Engineer: The target is an acyltransferase from Gammaproteobacteria, possibly just one domain of it: MKKSGVDFQVSSSVIIKGLEKLSVGNNCYLAPFVIINCSDDIILSDQVMIGFSSVIVSGNHSKINGSYRYGYRNTSPINIKYGVWVGANCTILAGAEIGRGSLIAANSVVNNVKCKSDSIYGGVPCKFIKNGN

The starting antibody Fv, numbered sequentially along each chain, is: VH: EVQLVESGGGLVQPGGSLRLSCAASGFSVNKYYMHWVRQAPGKGLEWVASILARGGHIYYADSVKGRFTISADTSKNTAYLQMNSLRAEDTAVYYCARESDVGALDYWGQGTLVTVSS VL: DIQMTQSPSSLSASVGDRVTITCRASQSVFALLAWYQQKPGKAPKLLIYSTSRLESGVPSRFSGSRSGTDFTLTISSLQPEDFATYYCQQYYTYPWTFGQGTKVEIK

Predicted complex (target, then binder):
């Protein structure tokens, strides 16, 4: 792991690929069955919670000859700021940037978007729902 | 739209004090990290301090710790930098800047000059 | 503390030239690197954040990339208004640090 903060709680069922591209701040929590695949950097700031069965993937595939199977990989960093809660069964895709203190409602897909701080987002793809706090 | 206006710069003797103000419009200073960044004449940029008034998160560069105090007054939508025990090396243009939701400094004021000279 | 080292310190180029400025971090800052443009007597202006993302309103001739801890700002076809000093800045960890600047002069 490139960087890990203190009091990092991670379930034994969590799968992490590309540990050298993962940064985890202090007091983070990864719930059971979370999958993190770091094709590009994935940065979790302090006190980030990732809910059950959520998937975080910083890479994509292009097409070659009508097929994605051997297409080149496009990657973009994922940045999840202080105090964010990603709900259960979410998918966080390459290029996602989630501002501090925001909530991603369960069963959401966050694509290549910038989520404002202190806000609630949800849906497929996720959209602003309301201000938080 | 979003604007930041610094004030309070001037000429001061070593050991003196100044208070800089950064009046913000178009957003609430309570909801964004506010930063001070300085630039000595003919030199590069140096980060000085940051504050997120919501939650009381405050950080300082080692060169100013114990001498400078960053603060914010949400009712006046203004950030401040209280500079005490000023030294010649504190001479610079002082910019205030807002940190975006994604972490970079997206809006800057035009700066206020602080000159520390005997 | 993370030091940011820019090169070159200055360069001269003609309008239409491709210009490349590099910035090396003394340790990993991940993708959390920004580029700023500063014209004489003016405040810095954000061009690029997260290594390669253009700030709104910035012309597409500006681009950013990286290899490990080496970051690159590229201007694909230099314009007269691009005469300025450019700074890289890491915002991964405090203290935030800037490169020393690269002055771009039109030949």
């Amino acid at each position: 792991m490139k960087k890990s903060g203190v009091d990092f709680q991670v379930s034994s069922s969590v799968i992490i690929k590309g540990l050298e591209k993962l940064s985890v701040g202090n007091n983070c929590y990864l719930a059971p069955f979370v999958i993190i695949n770091c094709s590009d950097d994935i940065i979790l700031s302090d006190q980030v919670m990732i809910g059950f069965s959520s998937v975080i993937v910083s890479g994509n595939h292009s097409k070659i000859n009508g097929s994605y199977r051997y297409g080149y990989r496009n990657t973009s960093p994922i940045n999840i700021k202080y105090g964010v809660w990603v709900g259960a069964n979410c998918t966080i895709l390459a290029g996602a940037e989630i501002g501090r203190g925001s909530l991603i409602a369960a069963n959401s897909v966050v694509n290549n978007v910038k989520c404002k701080s202190d806000s609630i987002y949800g849906g497929v793809p996720c959209k602003f729902i309301k201000n938080g706090n | 739209e979003v604007q930041l206006v610094e004030s309070g710069g001037g000429l001061v003797q070593p050991g003196g004090s100044l208070r800089l103000s950064c009046a913000a419009s178009g957003f609430s200073v309570n909801k964004y990290y506010m930063h001070w960044v300085r630039q000595a004449p003919g030199k590069g940029l140096e980060w000085v301090a940051s504050i997120l008034a919501r939650g009381g998160h405050i950080y300082y560069a080692d060169s100013v710790k114990g001498r400078f105090t960053i603060s914010a007054d949400t009712s006046k939508n203004t950030a401040y930098l209280q500079m005490n025990s000023l030294r010649a090396e504190d001479t610079a243009v002082y910019y205030c800047a807002r940190e975006s939701d994604v972490g970079a400094l997206d809006y800057w004021g035009q700066g206020t000059l602080v000159t520390v000279s005997s | 503390d993370i030091q940011m080292t820019q090169s070159p310190s200055s360069l001269s180029a003609s309008v239409g030239d491709r210009v490349t400025i590099t910035c090396r971090a003394s340790q990993s800052v991940f993708a959390l690197l920004a580029w700023y443009q500063q014209k004489p007597g003016k405040a810095p202006k954000l061009l690029i954040y997260s290594t390669s993302r253009l700030e709104s309103g910035v012309p597409s001739r500006f681009s950013g990339s990286r290899s490990g801890t080496d970051f690159t700002l590229t201007i694909s076809s230099l314009q007269p208004e691009d005469f300025a000093t450019y700074y890289c800045q890491q915002y991964y960890t405090y203290p935030w640090t800037f490169g020393q600047g690269t002055k771009v002069e039109i030949k």

Analyst: Every structure and outcome here is a computed prediction, plausible but never measured.

Engineer: Would you expect heavy leucine 52 to aspartate, together with heavy aspartate 101 to threonine, to help engagement?

Analyst: No, the pair should hinder it severely. In the starting template, Leu52 in CDR-H2 rests against target Arg100, while Asp101 in CDR-H3 lies along target Lys116 and hydrogen bonds to Ser117, including its backbone. The variant has no reliable placement, and either loss could be responsible.

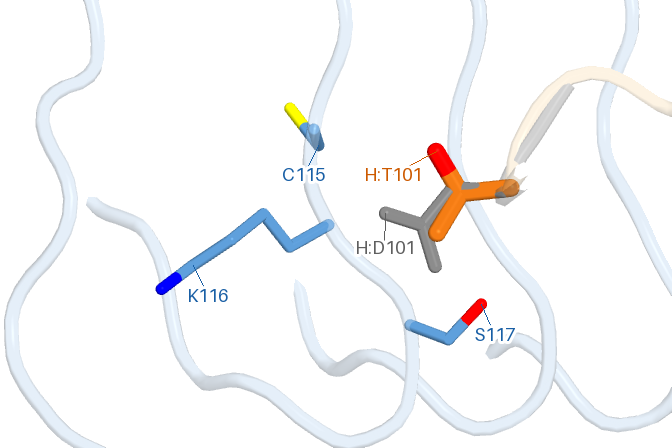
Heavy aspartate 101 to threonine, overlaid on the template's pose near target Lys116 and Ser117, with the old side chain gray, the new one orange and target residues blue. These views use one predicted model apiece and draw its polar contacts as dashes; the text counts only contacts that most of the models share.

Engineer: Is light tyrosine 92 to valine harmful or helpful to the complex?

Analyst: Very harmful, by prediction. Tyr92 in CDR-L3 touches target Ser23 and hydrogen bonds to it. Valine is short and has no hydroxyl, which may be why the docking becomes uncertain.

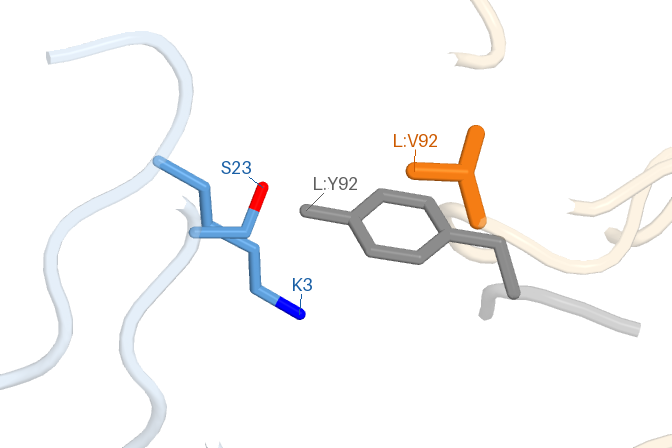
Light tyrosine 92 to valine, with target Lys3 and Ser23.

Engineer: What is the expected affinity change for heavy lysine 31 to glycine?

Analyst: A large predicted decrease, with no settled binding mode. Lys31 in CDR-H1 bonds to target Arg100 through its own backbone, which glycine retains, so the contacts don't explain this. Glycine might make the loop too flexible.

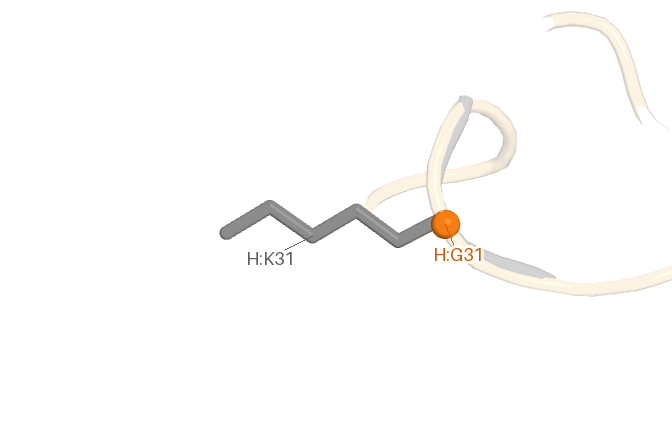
Heavy lysine 31 to glycine, overlaid on the template's pose, with no target residue near enough to draw.

Engineer: Should light phenylalanine 30 to serine help the binder engage?

Analyst: No, it should weaken engagement greatly. Phe30 in CDR-L1 nestles among target Lys2, Lys21, Leu22, Ser23, Asp41 and Ile43. Serine probably leaves that broad patch uncovered, and the variant cannot be placed with confidence.

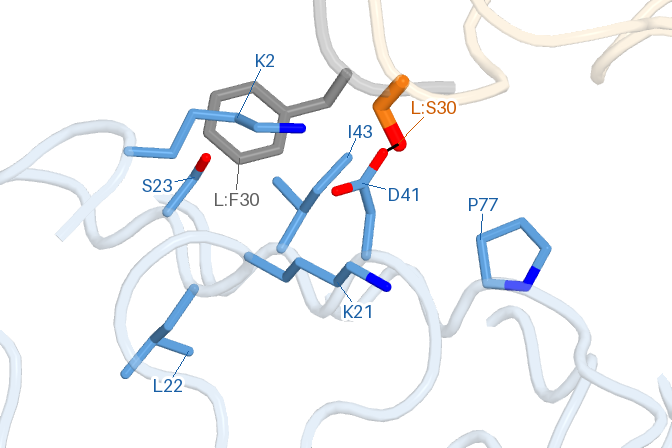
Light phenylalanine 30 to serine, among target Lys21, Leu22, Ser23, Asp41 and Ile43.

Engineer: Does heavy glycine 103 to tyrosine harm or help?

Analyst: It is predicted to do serious harm. Gly103 in CDR-H3 only grazes target Lys81, and with tyrosine no dependable complex emerges. There may be no room for a ring, or the loop may need glycine's backbone freedom.

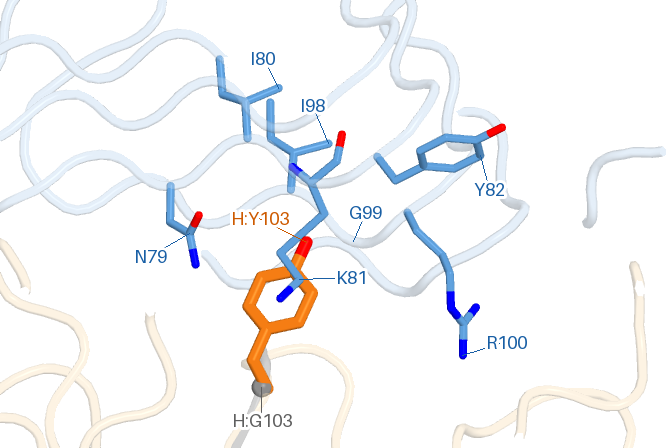
Heavy glycine 103 to tyrosine, overlaid on the template's pose near target Asn79, Lys81 and Arg100.

Engineer: How should affinity change with heavy aspartate 101 to glutamate?

Analyst: It should drop steeply, and the docking is again unresolved. The charge is preserved, so charge alone seems insufficient. Glutamate's extra carbon probably moves the carboxylate out of line with target Ser117.

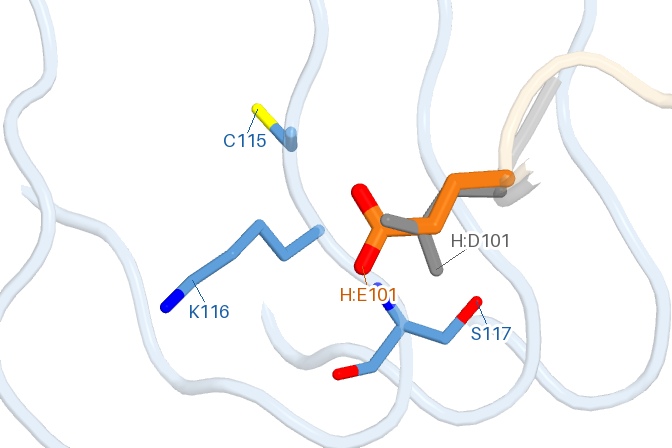
Heavy aspartate 101 to glutamate, overlaid on the template's pose near target Lys116 and Ser117.

Engineer: Would you expect heavy aspartate 101 to asparagine, with light tyrosine 49 to tryptophan, to help?

Analyst: No, they should hinder engagement badly, leaving no trustworthy pose. Asparagine keeps aspartate's size but drops the charge beside target Lys116. Tryptophan removes the hydroxyl from framework Tyr49, which touches and hydrogen bonds to target Lys114. The two effects can't be separated.

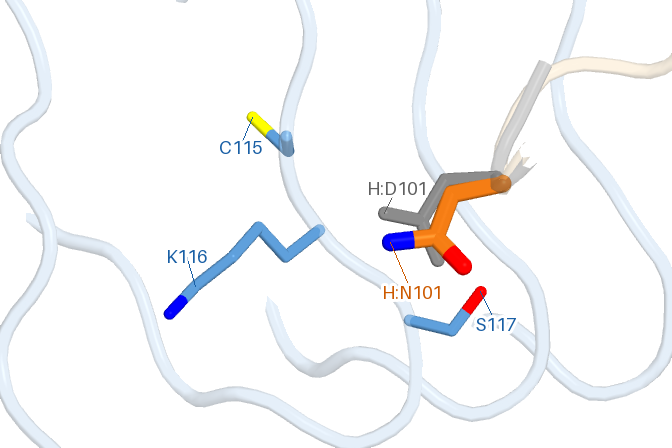
Heavy aspartate 101 to asparagine, overlaid on the template's pose near target Lys116 and Ser117.

Engineer: Is heavy glycine 55 to leucine harmful or helpful?

Analyst: Helpful, in the prediction. Gly55 in CDR-H2 has no lasting contact, whereas leucine leans against target Tyr82, which heavy His57 also touches. Covering more of that aromatic ring with a nonpolar side chain likely explains the gain. This variant becomes the template.

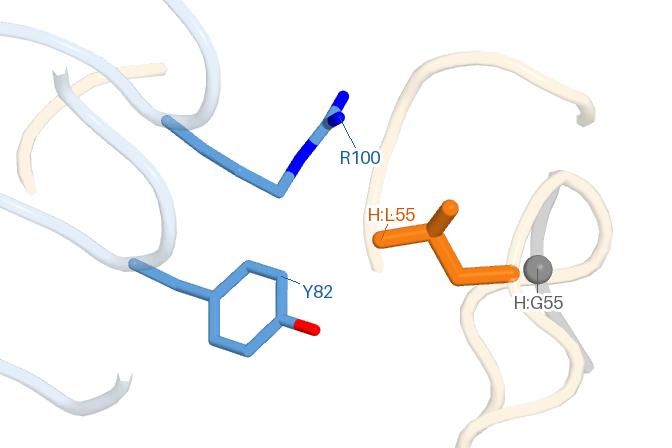
Heavy glycine 55 to leucine, with target Tyr82 and Arg100.

Engineer: What affinity change is expected from heavy arginine 54 to aspartate?

Analyst: None to speak of is predicted. Arg54 in CDR-H2 forms a salt bridge with target Asp118 but sits near the similarly charged target Arg100. Aspartate makes no persistent contact, so losing both attraction and repulsion may cancel out. The template keeps arginine.

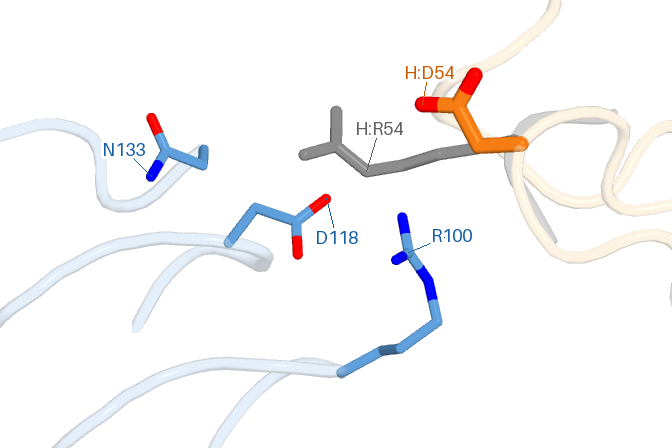
Heavy arginine 54 to aspartate, with target Arg100, Asp118 and Asn133.

Engineer: Should heavy lysine 31 to serine, plus light phenylalanine 30 to tyrosine, help engagement?

Analyst: No, together they should impair it greatly, and no clear pose remains. Serine still has a backbone to offer target Arg100, and tyrosine still has a ring for the patch around target Leu22, so the contacts give no obvious explanation.

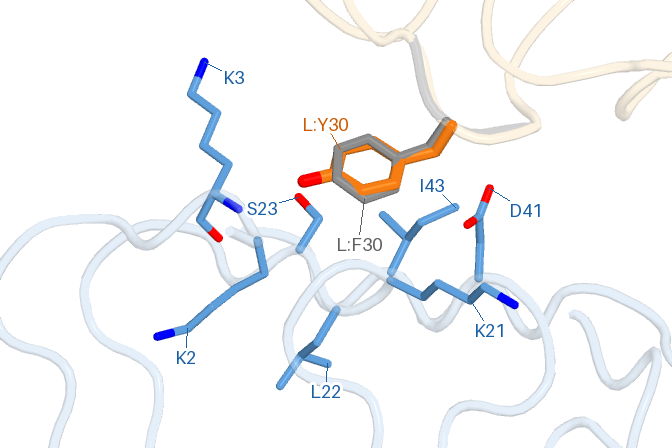
Light phenylalanine 30 to tyrosine, overlaid on the template's pose near target Lys3, Leu22, Ser23 and Ile43.

Engineer: Is heavy leucine 52 to phenylalanine, with light serine 50 to lysine, harmful or helpful?

Analyst: Strongly harmful, as modelled, with the binder's position left uncertain. Leu52 fits against target Arg100, and Ser50 in CDR-L2 just brushes target Pro77 and Glu97. Lysine could in principle pair with that glutamate, but both replacements are bulkier, and either might crowd the interface.

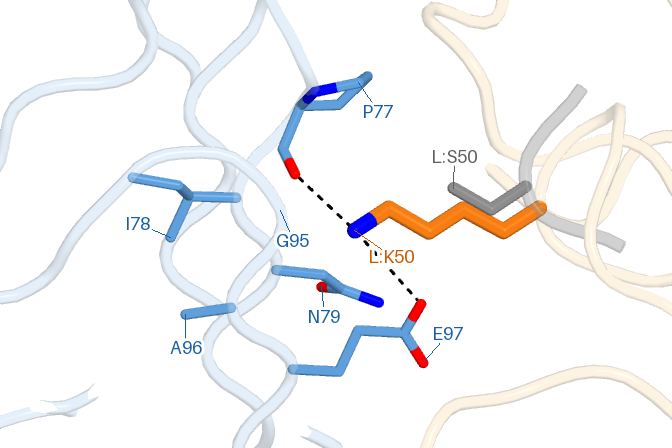
Light serine 50 to lysine, with target Pro77, Asn79 and Glu97.

Engineer: What is the expected affinity change for heavy lysine 31 to serine, with heavy tyrosine 33 to threonine?

Analyst: Essentially none is predicted, so the template stays. Ser31 keeps the backbone hydrogen bond to target Arg100. Tyr33, also in CDR-H1, only skims that arginine, and threonine loses the touch. Neither original side chain seems essential in this combination.

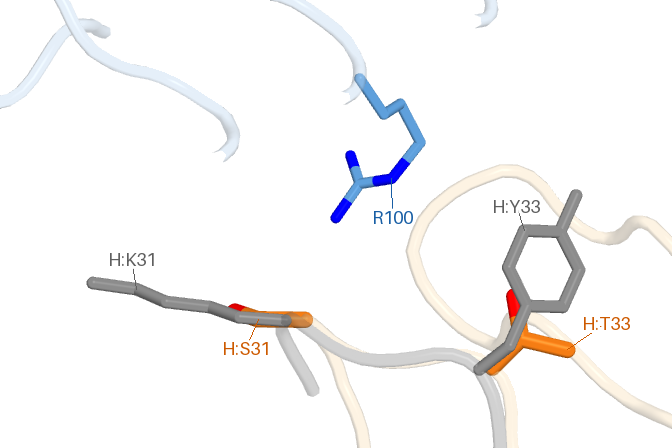
Heavy lysine 31 to serine and tyrosine 33 to threonine, with target Arg100.

Engineer: Would you expect heavy histidine 57 to phenylalanine to help?

Analyst: No, it should hinder engagement considerably. Yet this CDR-H2 position still meets target Tyr82, and light Ser50 even gains a hydrogen bond to target Glu97. The contacts don't account for the decline, though histidine's smaller, polar ring may suit the spot better.

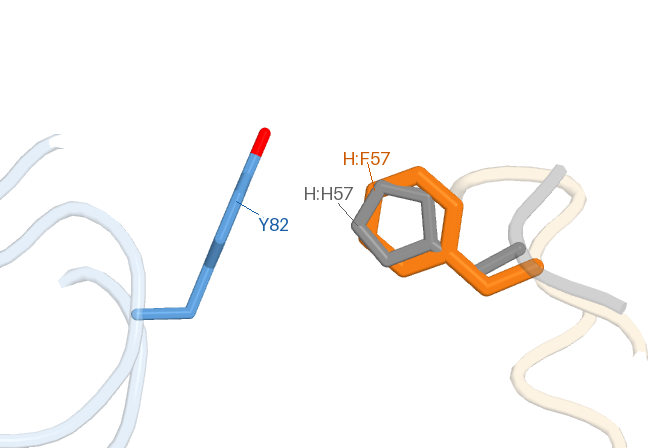
Heavy histidine 57 to phenylalanine, with target Tyr82.

Engineer: Is heavy valine 102 to arginine harmful or helpful?

Analyst: The prediction is very harmful, with no convincing docked arrangement. Val102 in CDR-H3 tucks against target Glu97 and Lys114. Arginine might favor the glutamate, but it probably brings too much bulk and positive charge beside the lysine.

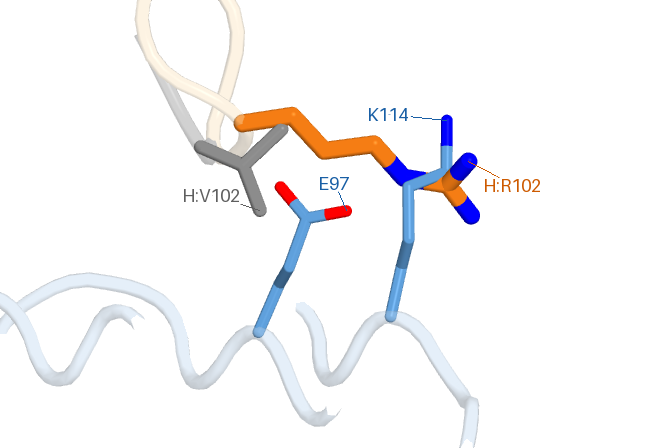
Heavy valine 102 to arginine, overlaid on the template's pose near target Glu97 and Lys114.

Engineer: How should affinity respond to heavy arginine 54 to serine, with light tyrosine 92 to glutamine?

Analyst: With a large predicted decrease and no reliable pose. Serine gives up the salt bridge to target Asp118, and glutamine removes the ring lying against target Lys3 and Ser23. Position 54 tolerates aspartate while 92 fares badly with valine, so the lost tyrosine is the likelier cause, though it isn't isolated here.

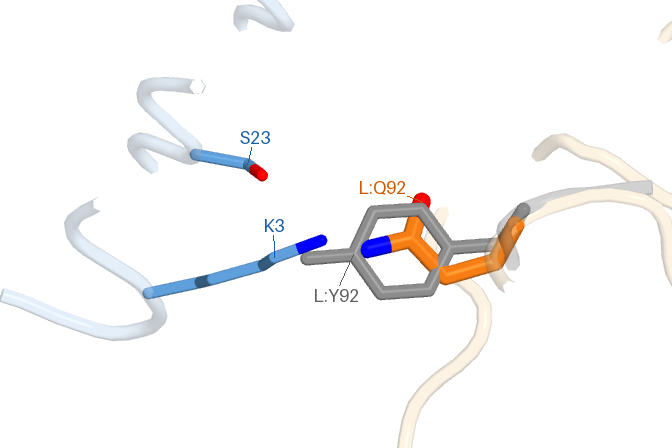
Light tyrosine 92 to glutamine, with target Lys3 and Ser23.

Engineer: Would you expect heavy alanine 104 to glutamate, with light phenylalanine 30 to tyrosine, to help?

Analyst: Yes, they should help, and both enter the template. Ala104 in CDR-H3 has no stable contact, but glutamate forms a salt bridge with target Lys114. Tyr30 keeps phenylalanine's contacts, reaches target Lys2, and hydrogen bonds to the backbone of target Lys3 and Leu22. The backbone of heavy Val102 also gains a hydrogen bond to target Asn79. Neither mutation can take sole credit, and Tyr30's poor showing alongside heavy Ser31 suggests its effect depends on context.

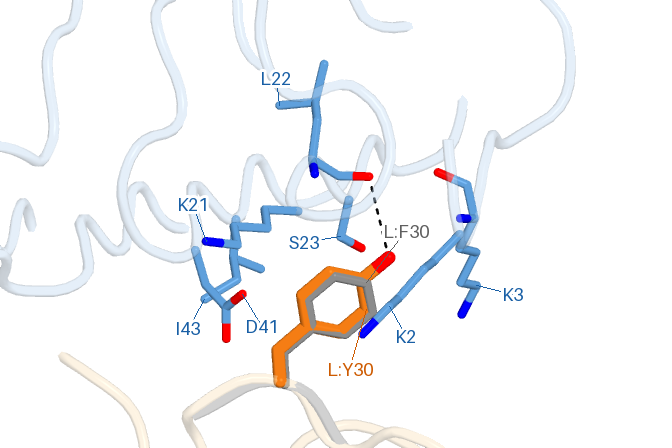
Light phenylalanine 30 to tyrosine, among target Lys2, Lys3, Leu22, Ser23 and Ile43.

Engineer: Which design comes out best overall?

Analyst: The one carrying heavy Leu55, heavy Glu104 and light Tyr30. It is predicted to be far better than the start, with a confidently modelled interface: VH: EVQLVESGGGLVQPGGSLRLSCAASGFSVNKYYMHWVRQAPGKGLEWVASILARLGHIYYADSVKGRFTISADTSKNTAYLQMNSLRAEDTAVYYCARESDVGELDYWGQGTLVTVSS VL: DIQMTQSPSSLSASVGDRVTITCRASQSVYALLAWYQQKPGKAPKLLIYSTSRLESGVPSRFSGSRSGTDFTLTISSLQPEDFATYYCQQYYTYPWTFGQGTKVEIK

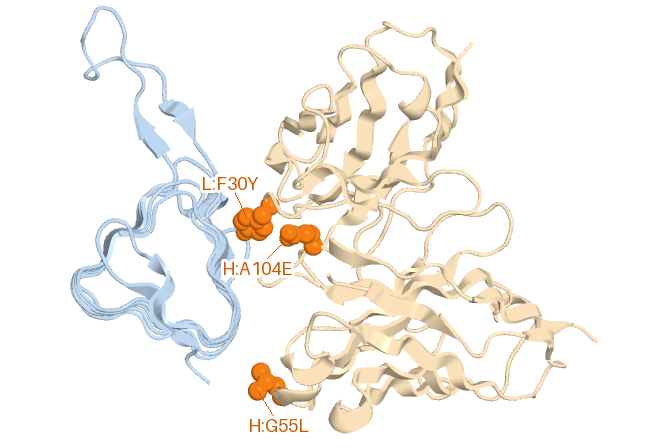
The whole final complex, target pale blue and binder pale orange, with side chains that differ from the start as orange spheres.

Engineer: What does this target want from a binder?

Analyst: On the light chain, the predictions favor an aromatic ring at 30 for the patch around target Leu22 and Ile43, and tyrosine at 92 against target Ser23. Light Arg53 and Arg66 pair with target Glu97 and with Asp40 and Asp41, respectively, though no variant tests them.

On the heavy chain, they favor aspartate at 101 for target Ser117, compact valine at 102 and glycine at 103. Glutamate at 104 suits target Lys114, at least alongside light Tyr30. Target Tyr82 is best met by leucine at 55 and histidine at 57. Leu52 against target Arg100 seems worth keeping, though it only changes in paired mutations, while heavy 33 and 54 look more forgiving.

They argue against shrinking the light chain's contacting aromatics, lengthening heavy Asp101, adding bulk at heavy 102 or 103, and placing glycine at heavy 31 or phenylalanine at heavy 57. The predicted gains come from preserving existing contacts while giving small, unengaged residues a side chain that complements the nearby target surface.